Interviewer: What surface does this nanobody cover on its target, an NlpE C-terminal OB domain-containing protein?

The target sequence is: MNAARPLLLVAGLAATTTACATTPPAPTTTVRGQYVYMDGSHVLRPCGNATALWVVGDEDALEPLRTRSTAKSMAVGLPNQGVYAEVSGVLEPSDAVGYPQKLRATAADRLSDTLPETCAAG

The starting nanobody is: ELQLVESGGGLVQAGGSLTVSCAASGRTISNFDMGWSRQAPGKERELVAVISYRGRTYYADTVKGRFTISRDNAKNTLYLQMNSLKPEDTAMYYCAASEALRSFQIYWGQGTQVTVSG

Structure prediction before any mutation:
Amino acid sequence: MNAARPLLLVAGLAATTTACATTPPAPTTTVRGQYVYMDGSHVLRPCGNATALWVVGDEDALEPLRTRSTAKSMAVGLPNQGVYAEVSGVLEPSDAVGYPQKLRATAADRLSDTLPETCAAG
Amino acid sequence: ELQLVESGGGLVQAGGSLTVSCAASGRTISNFDMGWSRQAPGKERELVAVISYRGRTYYADTVKGRFTISRDNAKNTLYLQMNSLKPEDTAMYYCAASEALRSFQIYWGQGTQVTVSG
């Protein structure tokens, strides 16, 4: 008693559809230029006539820039005064109209009411 | 509508001290960057000091170490403590405010006169 059982092979399909590719982190850079605070927006005009950057970041990074621009505007009695800054952060693609790139700022240094002569050399 | 009224100006001897105040009304100042500028007769207006809505300060080189800007959001008031006053500090002092996170508009007071003699 006991009939031989046929061997049943079950082929399992393993589907691995994991999205594997992640973009490497963009390098940190420092951009020298004229910062302008305008209607809630942060804009950096790089030295050497490069395309303007939309600037984003935490208040810790942006407050020094806005405060210096506000100080200059209060000094001259005209809004939206530009100041020189060296802004550090990560360049990213931007969805803002007219700004193909944005700078995600982490720090700002060398704030000045006047542009250095070397700013035109970029 | 934010309104700003300065007070506390007056005549003071060189080397003396004075505090000027800016009372705000219509809105709270808690979300405003605030500042002082001054204008002497025959001169351009110049910055004195700025304080951000978070308390970060910036001073003109001509007053650094002698002047202190401060704010009291509970009293809706901005202050400027002026020490070691010089005749060159004689000017009309103006309070200013700019909404920190949204505004391109600057609100101005009418000014208070500070006169330093001697």
């Amino acid at each position: 008693m006991n009939a031989a059982r046929p061997l049943l092979l079950v082929a399992g399909l393993a589907a691995t559809t994991t999205a594997c590719a992640t973009t490497p982190p963009a390098p940190t850079t420092t951009v020298r230029g004229q910062y302008v605070y305008m209607d809630g927006s942060h804009v950096l005009r790089p030295c050497g006539n490069a395309t303007a950057l939309w600037v984003v970041g935490d208040e810790d990074a942006l407050e020094p820039l806005r405060t210096r621009s506000t100080a200059k505007s209060m000094a001259v009695g005209l809004p939206n005064q530009g100041v020189y800054a060296e802004v550090s952060g990560v360049l990213e693609p931007s969805d803002a109209v007219g700004y193909p790139q944005k700078l995600r700022a982490t720090a700002a240094d060398r704030l000045s009411d006047t542009l250095p002569e070397t700013c035109a050399a970029g | 509508e934010l309104q700003l009224v300065e007070s506390g100006g007056g005549l003071v001897q060189a080397g003396g001290s004075l505090t000027v105040s800016c009372a705000a009304s219509g809105r709270t100042i808690s979300n405003f960057d605030m500042g002082w500028s001054r204008q002497a007769p025959g001169k351009e207006r110049e910055l004195v000091a700025v304080i951000s809505y978070r308390g970060r300060t910036y001073y003109a080189d001509t007053v650094k170490g002698r002047f202190t800007i401060s704010r009291d959001n509970a009293k809706n008031t901005l202050y400027l403590q002026m020490n070691s006053l010089k005749p060159e500090d004689t000017a009309m002092y103006y309070c200013a405010a700019s909404e920190a996170l949204r505004s391109f508009q600057i609100y101005w007071g009418q000014g208070t006169q500070v006169t330093v003699s001697g």

Designer: It covers a helical stretch, from target E59 and E63 to A71 and M74, and a neighbouring patch around target Y37 and D39. CDR2 lies along the helix, framework residues cover its nonpolar end, and CDR3 reaches the patch. All structures and binding effects here are predictions, not measurements. Numbering is sequential along each chain, and mutations always refer to the binder.

Interviewer: Does D33->N/Y58->D gain or lose affinity compared with the start?

Designer: It loses a great deal of predicted affinity. Binder D33 forms a salt bridge with target R66, while binder Y58 hydrogen-bonds to target R68 and lies against it and A71. The mutant has no reliable modelled placement, so the lost charge and the lost ring are both suspects.

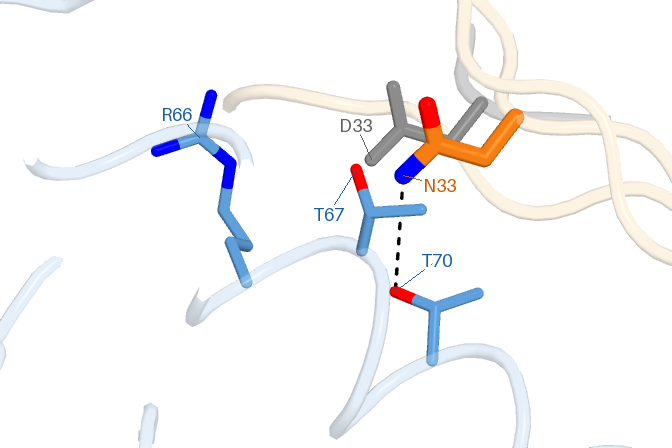
D33->N is shown near target R66, T67 and T70, with the old side chain gray, the new one orange and target residues blue. Here and below, any dashes link polar atoms that lie close in one sampled model; the discussion ignores those that don't recur across predictions.

Interviewer: After V50->A/Y58->T, which way does binding go?

Designer: Far down, in the prediction. Both original side chains rest on target A71, and both replacements are smaller. They may leave the helix poorly covered, but again there is no dependable structure to confirm that.

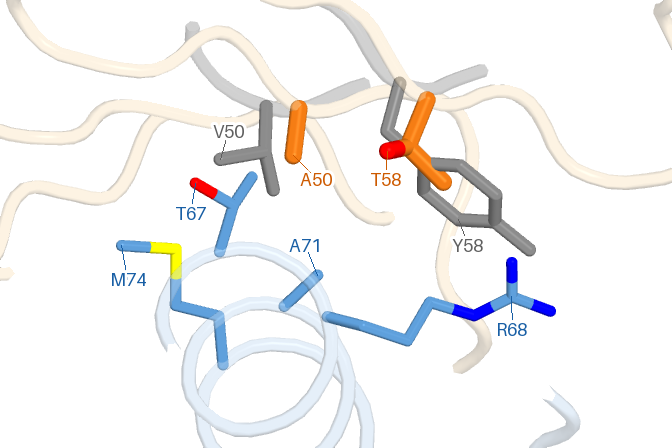
V50->A/Y58->T is shown with target T67, R68, A71 and M74.

Interviewer: What is the expected affinity change for R56->Y?

Designer: An increase, making this the best design so far. Tyrosine keeps arginine's packing against target E63 and P64 and also reaches T67. A broad ring seems to suit this part of the helix, even though a few contacts disappear at its nonpolar end.

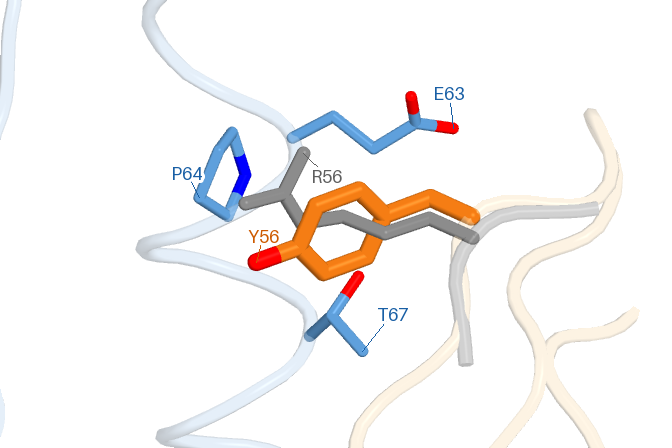
R56->Y is shown with target E63, P64 and T67.

Interviewer: Would you estimate that Y58->N/L101->V strengthens, weakens or preserves binding?

Designer: Weakens, by this estimate. Asparagine only grazes target R68, losing tyrosine's packing and hydrogen bond. Binder position 101 has little contact with either side chain, so I suspect position 58, although the pair doesn't separate them.

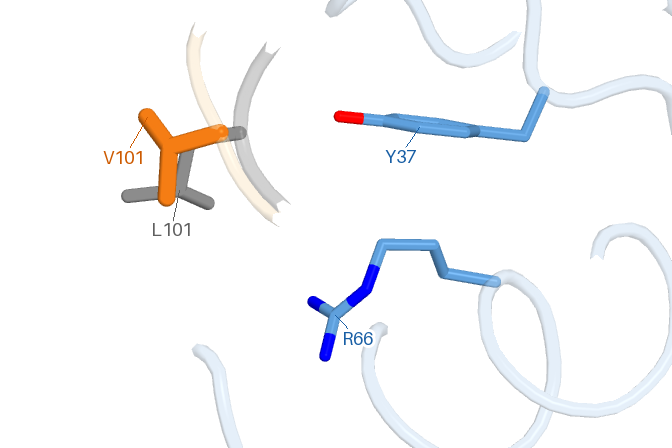
L101->V is shown with target Y37 and R66.

Interviewer: What verdict would you give Y56->R/L101->R?

Designer: Unfavourable; predicted binding goes down. Binder R56 forms a salt bridge with target E63 but gives up T67, while binder R101 stays peripheral. This fits the earlier preference for tyrosine: pairing charges apparently doesn't make up for the ring.

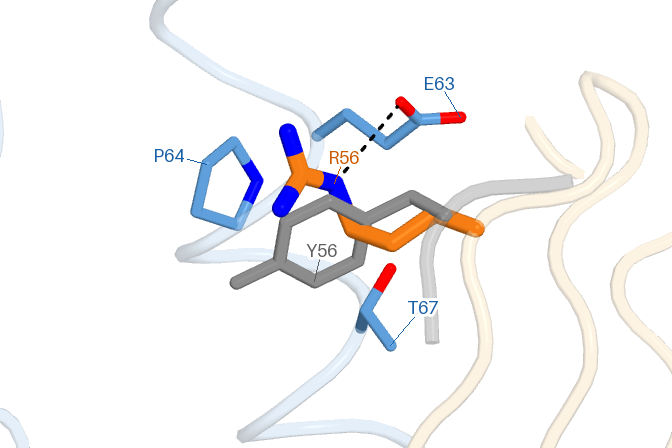
Y56->R is shown with target E63, P64 and T67.

Interviewer: Does V50->Y/L101->S improve binding?

Designer: No, it makes predicted binding much worse. Valine sits against target T67 and A71, and tyrosine adds T70 and M74. Serine, like leucine, hardly meets the target. Those contacts don't explain the loss, though a large ring may crowd a space that fits valine.

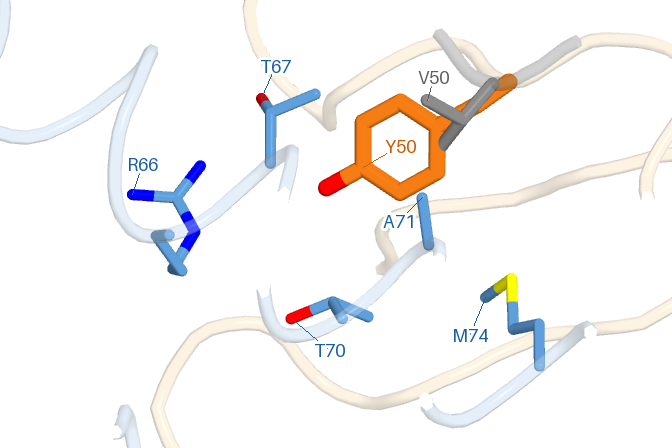
V50->Y is shown with target T67, T70, A71 and M74.

Interviewer: Does M34->L/S98->Q gain or lose affinity?

Designer: It gains predicted affinity, and both mutations carry forward. Binder position 34 only brushes target M74 before and after, while glutamine adds faint contacts with target S73, P79 and N80. Elsewhere, binder D33 gains packing and a hydrogen bond with target T70, and binder S37 regains a hydrogen bond to the target M74 backbone. The benefit may be indirect, and neither mutation can take sole credit.

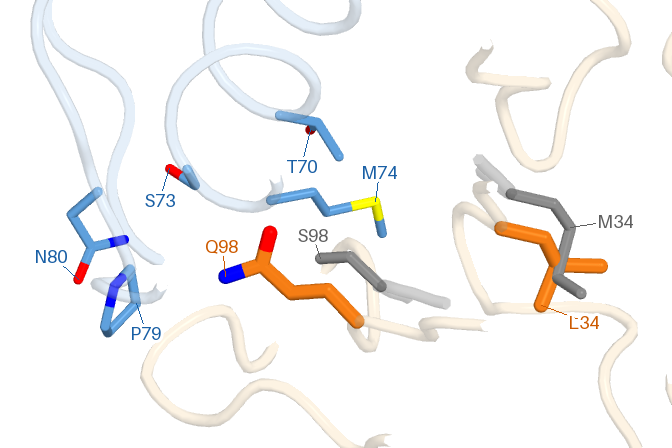
M34->L/S98->Q is shown with target T70, S73, M74, P79 and N80.

Interviewer: What affinity change is expected for Q98->I/S103->T?

Designer: An increase, so this becomes the best design so far. Isoleucine packs against target M74, which glutamine only skims. Threonine keeps serine's side-chain hydrogen bonds to target D39 and N80 and adds packing on Y37. Both offer more nonpolar surface, a plausible reason for their joint gain.

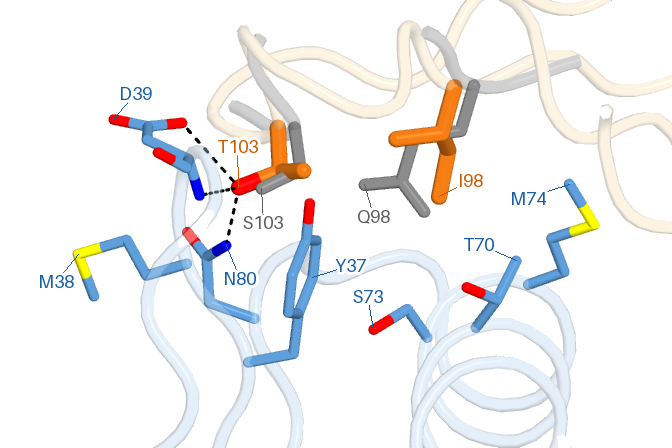
Q98->I/S103->T is shown with target Y37, D39, M74 and N80.

Interviewer: After S52->D/Y56->Q, which way does binding go?

Designer: Sharply down, by prediction, with no trustworthy bound arrangement. Binder S52 hydrogen-bonds to target E63, so aspartate would put two negative charges together. Glutamine also removes the ring covering target E63, P64 and T67. Either could be costly.

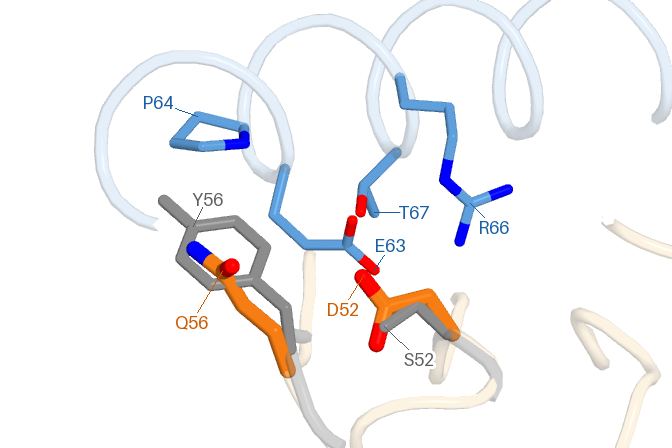
S52->D/Y56->Q is laid onto the earlier design's pose, near target E63, P64, R66 and T67.

Interviewer: Does Y58->I/L101->A strengthen, weaken or preserve binding?

Designer: Preserves it, by this estimate, so the best design so far stays. Isoleucine loses the hydrogen bond to target R68 but still packs there, and trades target A71 for T67. That suggests nonpolar bulk can serve without the bond. Alanine sheds only marginal contacts.

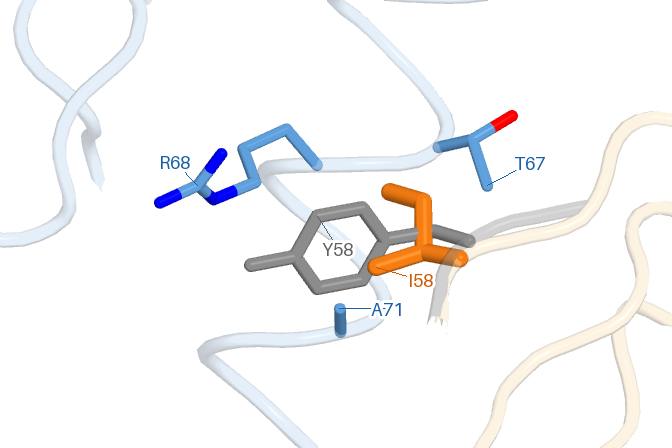
Y58->I is shown with target T67, R68 and A71.

Interviewer: What is your verdict on L101->K?

Designer: Neutral; modelled binding is flat. Both side chains merely skirt target Y37, D39 and G40. Lysine forms no salt bridge with that aspartate, so placing an opposite charge nearby appears insufficient.

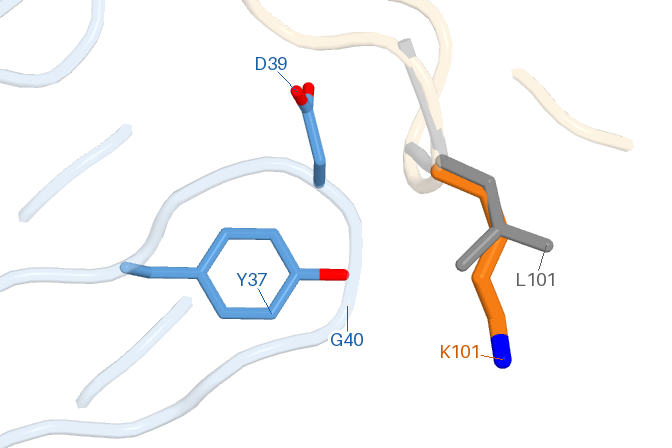
L101->K is shown with target Y37, D39 and G40.

Interviewer: Does Y58->I/I98->Q improve binding?

Designer: No, it's predicted to be roughly neutral. Binder I58 again rests on target T67 and R68, while glutamine gives up the packing on target M74. Binder I98 therefore looks dispensable here, which hints that T103 contributes to the earlier gain without proving it.

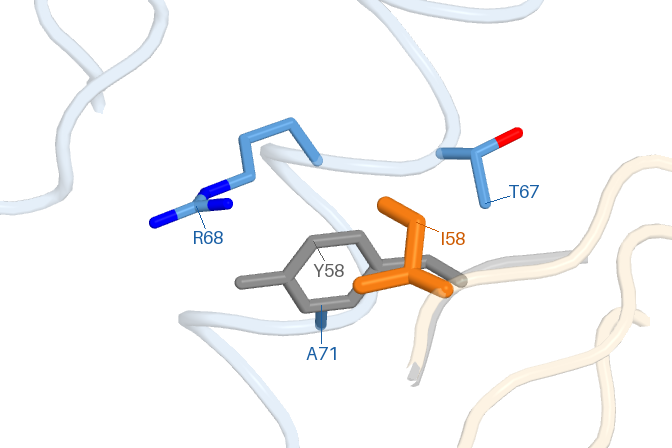
Y58->I is shown beside target T67, R68 and A71.

Interviewer: Does F104->S gain or lose affinity?

Designer: Neither; computed affinity is conserved. In the best design so far, phenylalanine has only glancing contact with target D39, P79 and N80, and serine does the same. The ring seems to contribute little.

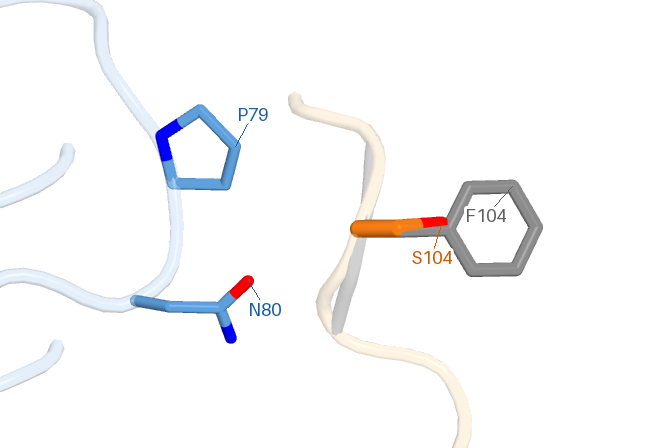
F104->S is shown with target P79 and N80.

Interviewer: After V50->I/Y56->K, which way does binding go?

Designer: Predicted binding falls steeply. Lysine loses tyrosine's packing and scarcely reaches target E63. Isoleucine spreads onto target T70 and M74, while binder D33 loses its hold on that threonine. Crowding at binder position 50 and a missing ring at 56 both fit earlier mutants, but their shares are unknown.

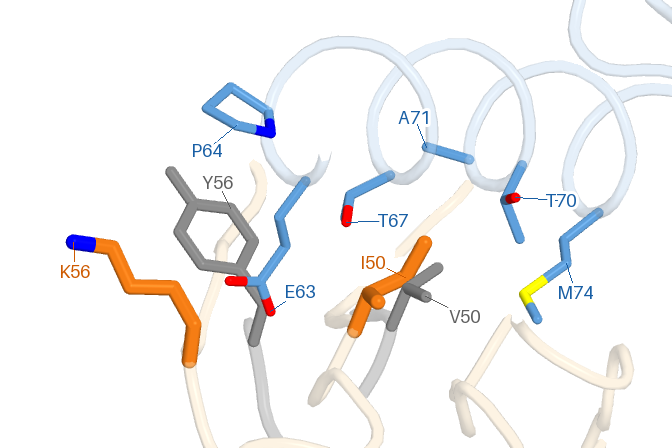
V50->I/Y56->K is shown with target E63, P64, T67, T70, A71 and M74.

Interviewer: What is the expected affinity change for Y58->I/L101->K?

Designer: None to speak of. Isoleucine again replaces tyrosine's contacts with packing on target T67 and R68, and lysine stays at the fringe. Since L101->K alone is neutral, this is the clearest sign that binder position 58 accepts isoleucine.

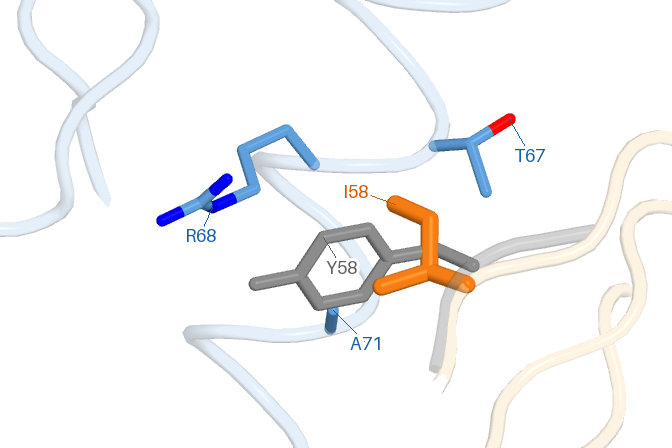
Y58->I is shown near target T67, R68 and A71.

Interviewer: Would F104->P/I106->T strengthen, weaken or preserve binding?

Designer: Weaken it greatly, by this estimate. Binder I106 lies against target S73, G77, L78 and P79, whereas threonine holds no lasting contact. Proline gains packing on target Y37 and D39, but binder T103 loses its own on that tyrosine. Removing isoleucine is a likely cost, and proline may also distort CDR3.

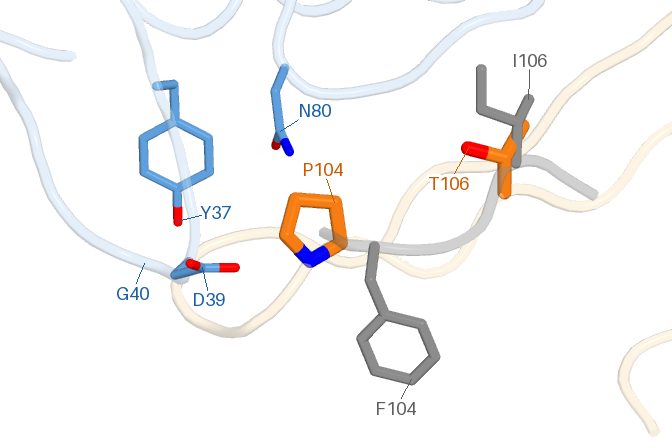
F104->P/I106->T is shown near target Y37, D39, G40 and N80, with the old binder laid onto the new pose.

Interviewer: What verdict would you give L101->N/T103->Q?

Designer: Neutral; predicted binding is level. Asparagine adds a hydrogen bond to target Y37. Glutamine keeps threonine's packing there and its bond to target N80, but now holds target D39 only through the binder backbone. The gains and losses may cancel.

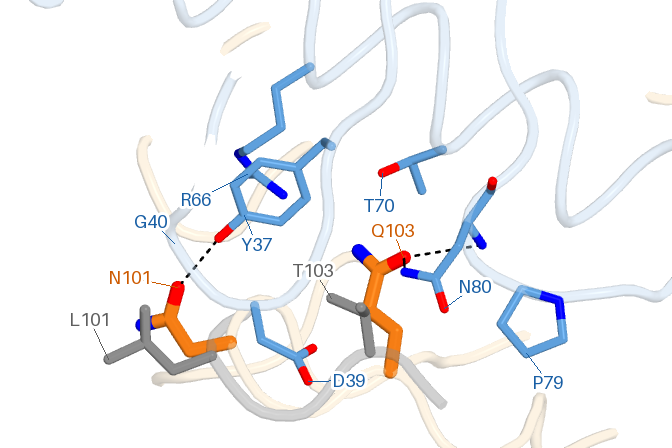
L101->N/T103->Q is shown with target Y37, D39, G40 and N80.

Interviewer: Does I106->F improve binding?

Designer: No, it makes predicted binding far worse. Phenylalanine keeps target S73 and G77 and gains M74, but leaves L78 and P79. Binder D33 and S37 also lose their hydrogen bonds to target T70 and M74. The larger ring probably shifts how the binder sits, so shape appears to matter as well as hydrophobicity.

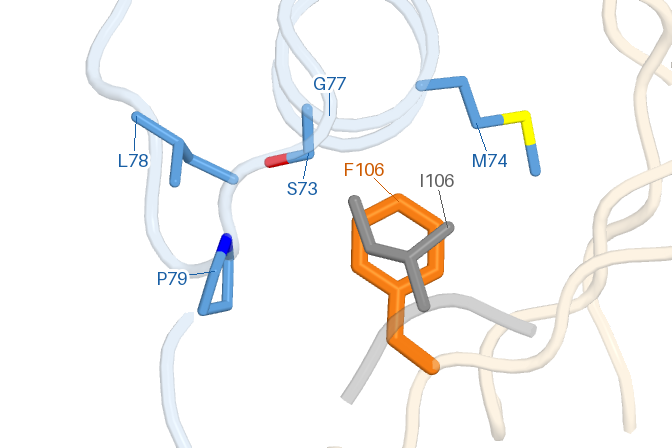
I106->F is shown with target S73, M74, G77, L78 and P79.

Interviewer: Which design comes out best overall?

Designer: The one carrying M34->L/R56->Y/S98->I/S103->T, which is predicted to bind far better than the start.

Its sequence is: ELQLVESGGGLVQAGGSLTVSCAASGRTISNFDLGWSRQAPGKERELVAVISYRGYTYYADTVKGRFTISRDNAKNTLYLQMNSLKPEDTAMYYCAAIEALRTFQIYWGQGTQVTVSG

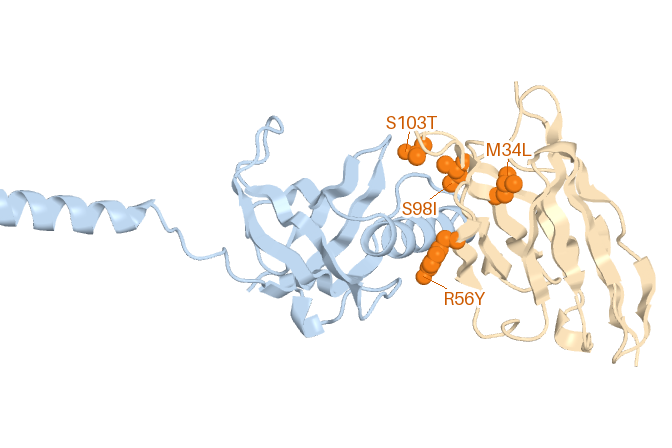
The final complex has the target in pale blue and the binder in pale orange, with side chains that differ from the start as orange spheres.

Interviewer: What does this target want from a binder?

Designer: The predictions favour closely fitted packing along the helix: binder Y56 over target E63, P64 and T67, a compact binder V50 against target T67 and A71, and tyrosine or isoleucine at binder 58 against target R68. Further along, they favour binder I106 against the target loop from G77 to P79. Binder A96, I98 and W108 surround target M74, though glutamine can serve at binder 98.

The favoured design also pairs binder D33 with target R66 and T70, binder S52 with target E63, and binder T103 with target Y37, D39 and N80. Binder 101 accepts several side chains, and 104 accepts serine.

The predictions argue against phenylalanine at binder 106 and flexible polar replacements for the ring at 56. With less certainty, because the mutations come in pairs, they also disfavour resizing V50, neutralising D33, an acid at 52, small polar residues at 58, and proline at 104 with threonine at 106.